The target is a single-stranded DNA-binding protein from an unclassified member of the Bacteroidota.

Target sequence: MEQTVNKTVNKVELTGYMGADPSVFQISKNSKKAIVRMATNENFRNKVGDWEQRTSWHNVVLWGKLAEMADAELRKGMRISVAGRLSYRKYTGKDGQERFVTEVIASEVELLKAETKVSA

Starting minibinder sequence: SSEDLRDIAFNVMQAWLEAEGTDDVELMKRRLAELAEKAKGMSPEAQEFFRDFAEGMRELIRKKAQ

All structures and effects on binding below are a prediction model's estimates, presumably sensible but never measured.

## Trial 1

F10W, W16F and E18A together were predicted to be damaging. Binder F10 had rested against target R85, L86 and I105, and W16 against target I27 and W63, while E18 only grazed target R89. The variant could not be placed reliably, perhaps because resizing two aromatic rings spoiled the fit of helix 1.

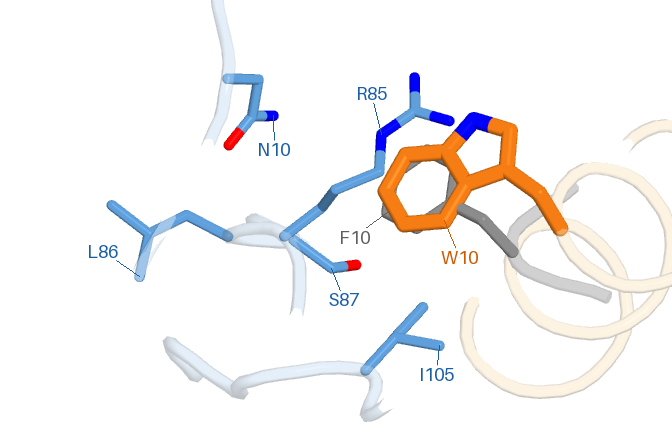
F10W near target R85, L86 and I105, with the old side chain gray, the new one orange and target residues blue. Only one of the repeated predictions is pictured each time, with dashes for its possible hydrogen bonds; the description keeps to bonds found in a majority of the models.

## Trial 2

The calculation disfavored L17S with D52Y. Binder L17 had leaned on target R89 and E103, and D52, on helix 3, had hydrogen-bonded to target S28 and N30. No convincing complex emerged, so I could not tell whether the smaller serine or the bulkier tyrosine was responsible.

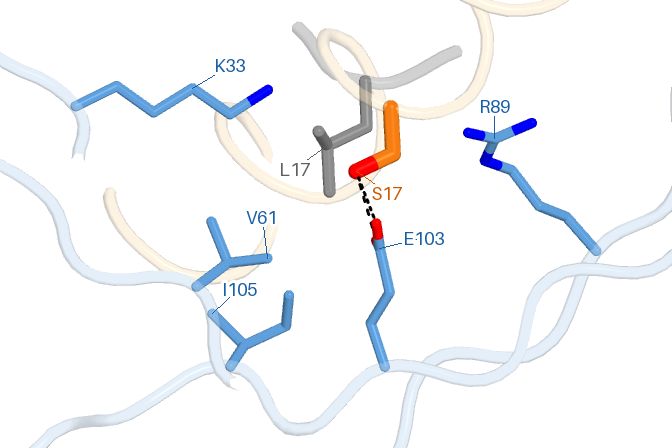
L17S beside target K33, R89 and E103.

## Trial 3

R6Q, Q14N and L17D were disfavored, leaving the starting design as the current lead. The original side chains had met target S107, S87 and R89, respectively. Asparagine may have been too short to keep the hydrogen bond to S87, but the variant's position was too uncertain to say.

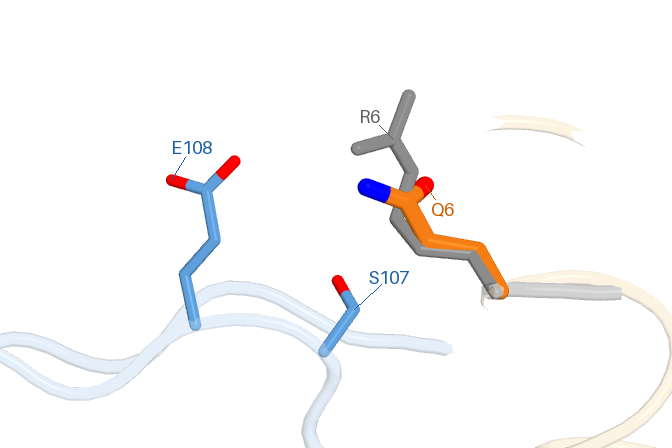
R6Q near target S107 and E108, with the variant superimposed on the earlier design's pose.

## Trial 4

R6E with M13D was predicted to be advantageous, and both were carried forward. Binder M13 had lain among target K33, V61, W63 and I105. The aspartate stayed against W63 and I105, hydrogen-bonded to W63 and formed a salt bridge with K33, while binder E20 lost its own. These polar contacts may have outweighed repulsion from nearby target E103. Binder E6 still met target S107, and binder E55 gained contact with target S28.

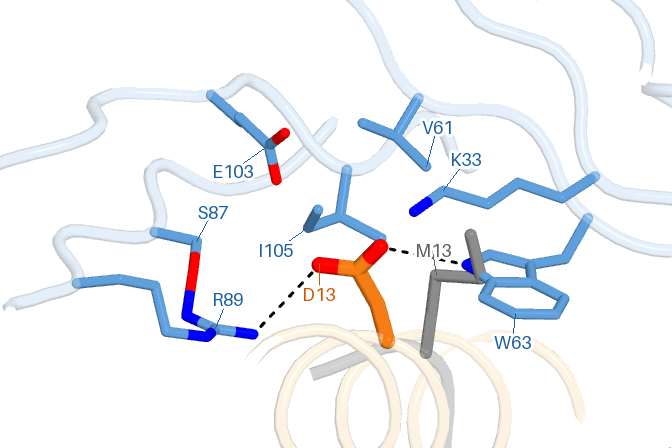
M13D among target K33, W63, E103 and I105.

## Trial 5

F49I and D52E were strongly disfavored by the calculation. Binder F49 had covered target W63 and G64, while D52 engaged target S28 and N30. The variant had no dependable binding mode; a branched isoleucine may have replaced the flat ring poorly, though the longer glutamate could also have contributed.

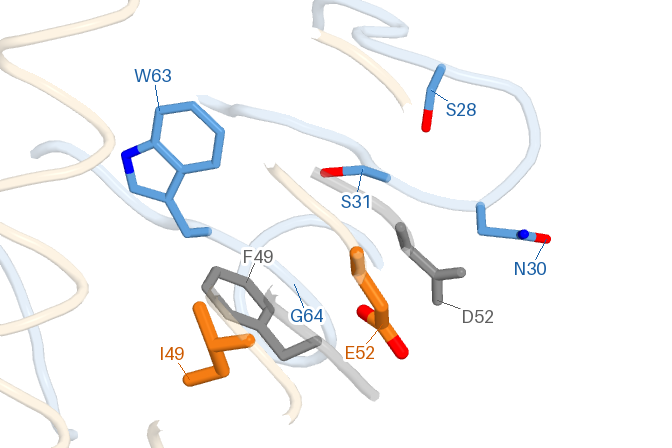
D52E and F49I near target S28, N30, W63 and G64.

## Trial 6

E6Q and Q14R were favored, and this variant became the current lead. Binder position 6 remained against target S107, and position 14 only brushed target S87 before and after. The pair made helix 1 less negative, but the contacts did not explain the gain.

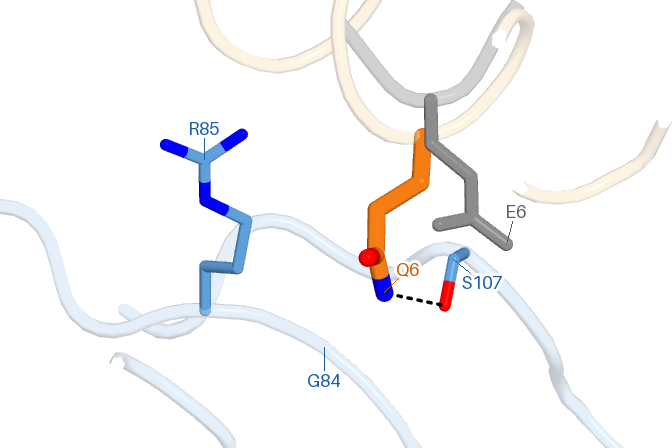
E6Q beside target G84, R85 and S107.

## Trial 7

Combining A9E with G56Y was predicted to be severely damaging. Binder A9 had just reached target W63 and I105, as G56 had target I27 and S28. The model found no trustworthy arrangement for the variant, suggesting that these small residues had allowed the helices to approach closely.

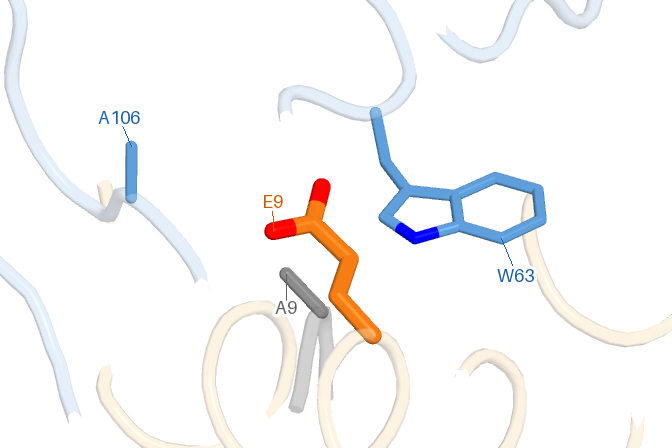
A9E near target W63 and A106.

## Trial 8

The calculation strongly disfavored E55Y with G56A. Binder E55 had rested on target S28, with G56 close by, and the variant could not be docked with any certainty. Even a methyl group at position 56 may have been too much, although neither substitution of that glycine was made alone.

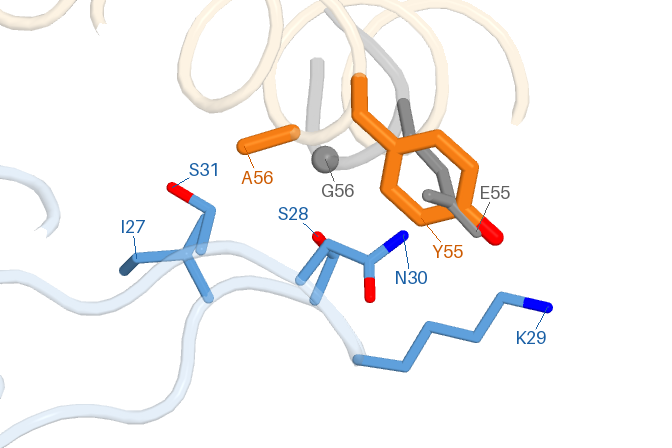
E55Y and G56A beside target residues I27 through S31.

## Trial 9

D7E, L17D and F49M were predicted to be highly advantageous, and all three entered the current lead. Binder E7 kept the salt bridge to target R85, the flexible M49 stayed on target W63, and D17 made only light contact with target R89.

Elsewhere, binder E48 gained a salt bridge to target K65 and binder L5 reached target S107, while D52 let go of target S28 and N30. The benefit may have come from this redistribution. L17D had also appeared in the disfavored third trial, so its own contribution remained unclear.

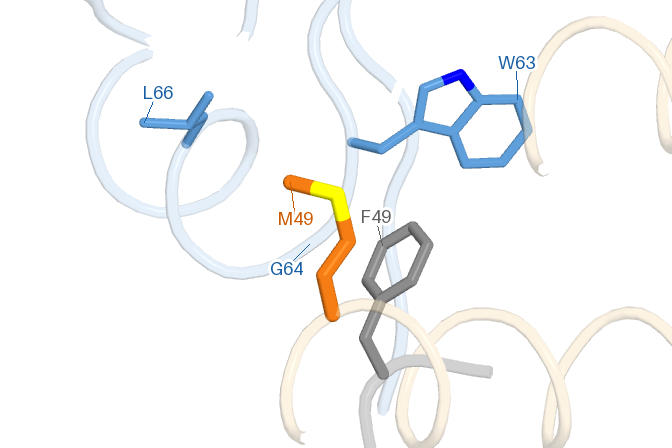
F49M near target W63, G64 and L66.

## Trial 10

V12M and D13S were disfavored. Both positions still touched target W63, and serine preserved the hydrogen bond to it. Binder D17 gained a salt bridge to target K33, but binder E48 lost target K65 and L5 lost target S107, which may have cost more.

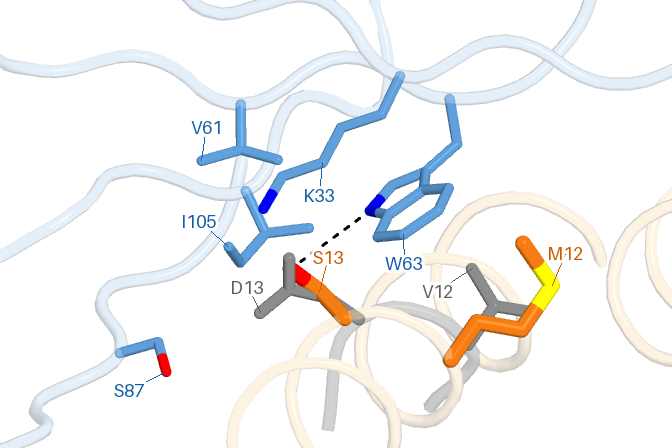
D13S and V12M near target K33, W63 and I105.

## Trial 11

The calculation favored L5M with Q6A, and both were kept. Binder L5 and Q6 had sat against target S107, with Q6 also on target R85. Their replacements only skimmed these residues, and M5 just reached target L66. Lighter contact offered no obvious explanation, unless this end of helix 1 benefited from extra room.

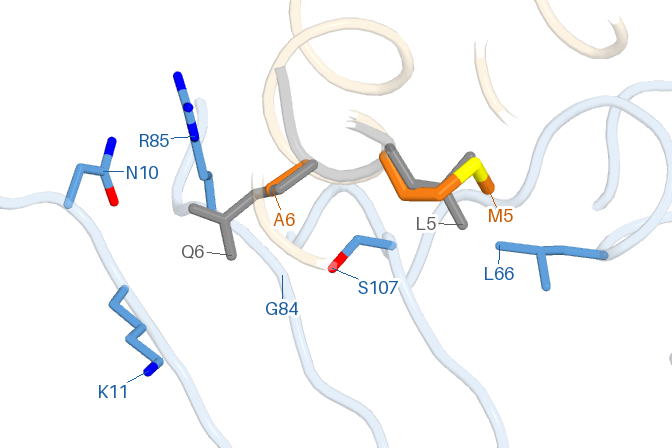
Q6A and L5M near target L66, R85 and S107.

## Trial 12

M5L and D13M, both restoring starting residues, were predicted to be very damaging. Binder M13 lay against target V61, W63 and I105 but lacked the hydrogen bond to W63, and L5 scarcely met target S107. Binder R14 also lost its hydrogen bond to target S87, and M49 left target L66. Together with trial 4, this suggested a preference for aspartate over methionine at position 13, without isolating it.

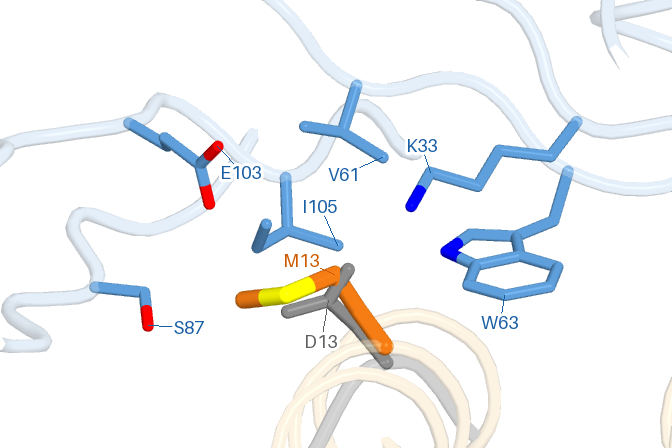
D13M among target V61, W63, E103 and I105.

## Trial 13

A9S with E48D was disfavored by the calculation. Serine, like alanine, made only glancing contacts. Binder D48 kept its charge but lost the salt bridge to target K65, presumably because it was one methylene too short. Binder M49 also came away from target L66.

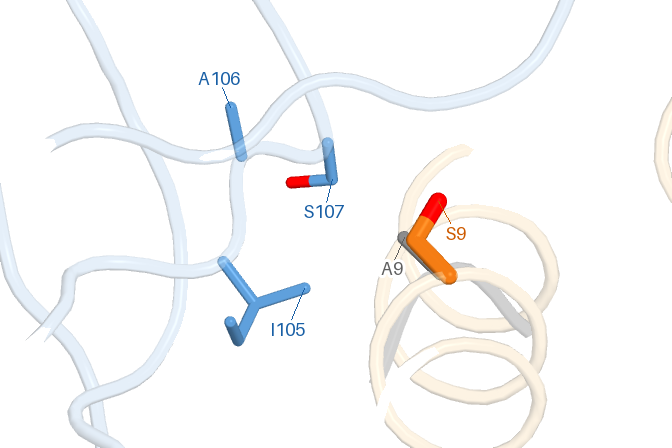
A9S beside target I105, A106 and S107.

## Trial 14

D17S, E48R and E55Q were predicted to be damaging. Reversing the charge at binder position 48 removed the salt bridge to target K65, a plausible cause. Binder Q55 retained a hydrogen bond to target N30 but lost those to S28 and the N30 backbone. Position 17 remained at the fringe of target R89.

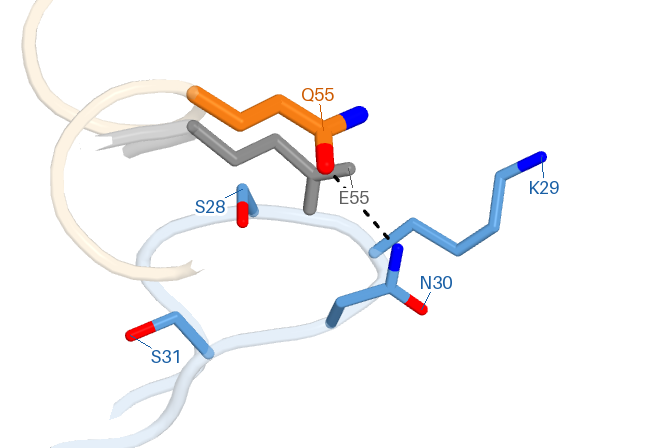
E55Q beside target S28, K29, N30 and S31.

## Trial 15

The calculation disfavored A6D with F10I. Binder D6 gained a salt bridge to target K11 and a hydrogen bond to target S107. However, I10 kept target R85 and I105 without reaching S87, and binder R14 lost its bond to that serine. The new polar contacts may not have made up for the missing ring.

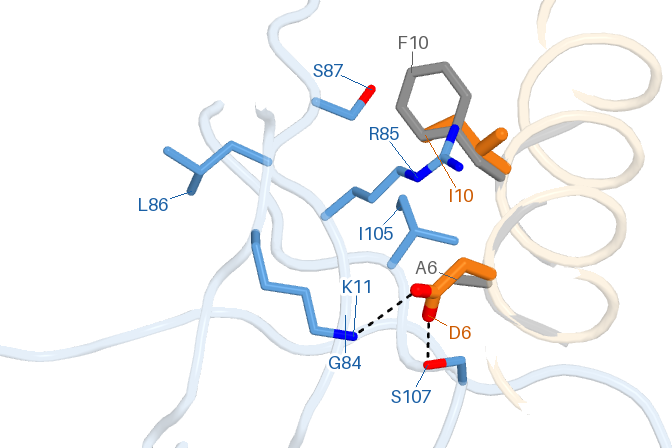
F10I and A6D near target K11, R85, S87, I105 and S107.

## Trial 16

M5I and A6L were strongly disfavored. Both new side chains pressed against target S107, L6 also met target G84 and R85, and binder D13 and D17 gained salt bridges. Yet binder R14 lost its bond to target S87, and M49 its contact with target L66. I suspected that branched bulk here had shifted the binder's seating.

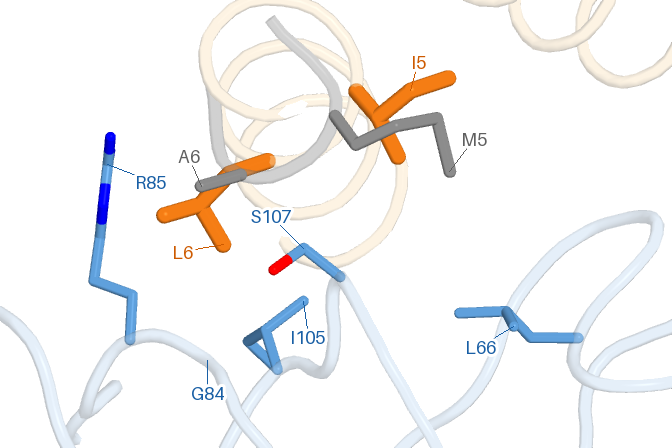
A6L and M5I near target G84, R85 and S107.

## Trial 17

D13H with M49D was predicted to be damaging. Binder H13 hydrogen-bonded to target W63 and E103, removing the close pairing of two acids. Binder D49 formed a salt bridge with target K65 but gave up target W63 and L66. Uncovering that hydrophobic surface may have outweighed both gains.

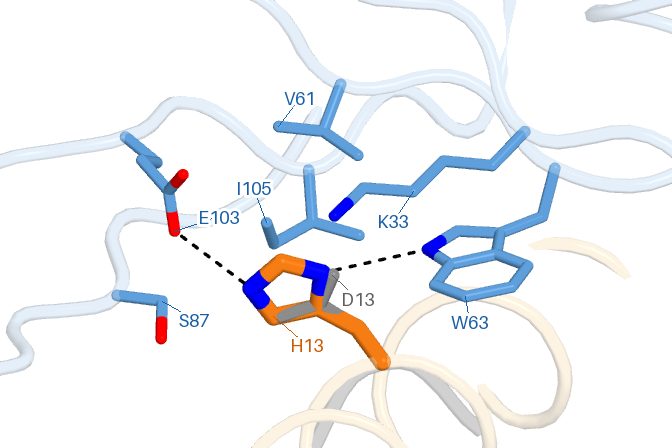
D13H among target V61, W63, E103 and I105.

## The resulting design

The best design came from trial 11 and was strongly favored over the start by the calculation. It carried L5M, R6A, D7E, M13D, Q14R, L17D and F49M, and its interface was modelled with confidence.

Final sequence: SSEDMAEIAFNVDRAWDEAEGTDDVELMKRRLAELAEKAKGMSPEAQEMFRDFAEGMRELIRKKAQ

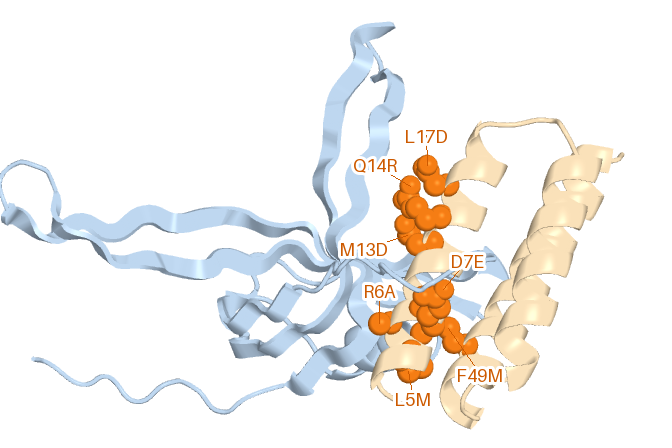
The final complex, with the target pale blue, the binder pale orange and side chains that differ from the start as orange spheres.

## What the predictions favored

The predictions favored a binder that surrounded target W63 with hydrophobic side chains, here V12, W16, M49 and F53, and hydrogen-bonded to it through D13. An aromatic F10 covered target R85, S87 and I105. Around this core, glutamates suited three binder positions: E7 paired with target R85, E48 with target K65, and E55 hydrogen-bonded to target S28 and N30. Binder R14 added a hydrogen bond to target S87, which several disfavored variants lost.

The calculations argued against enlarging binder A6, A9 or G56, replacing the F10 ring, shortening E48 or reversing its charge, and putting isoleucine or aspartate at position 49. Since substitutions always came in groups, each preference remained an inference. Extra salt bridges did not reliably improve predicted binding when established contacts were lost along the way.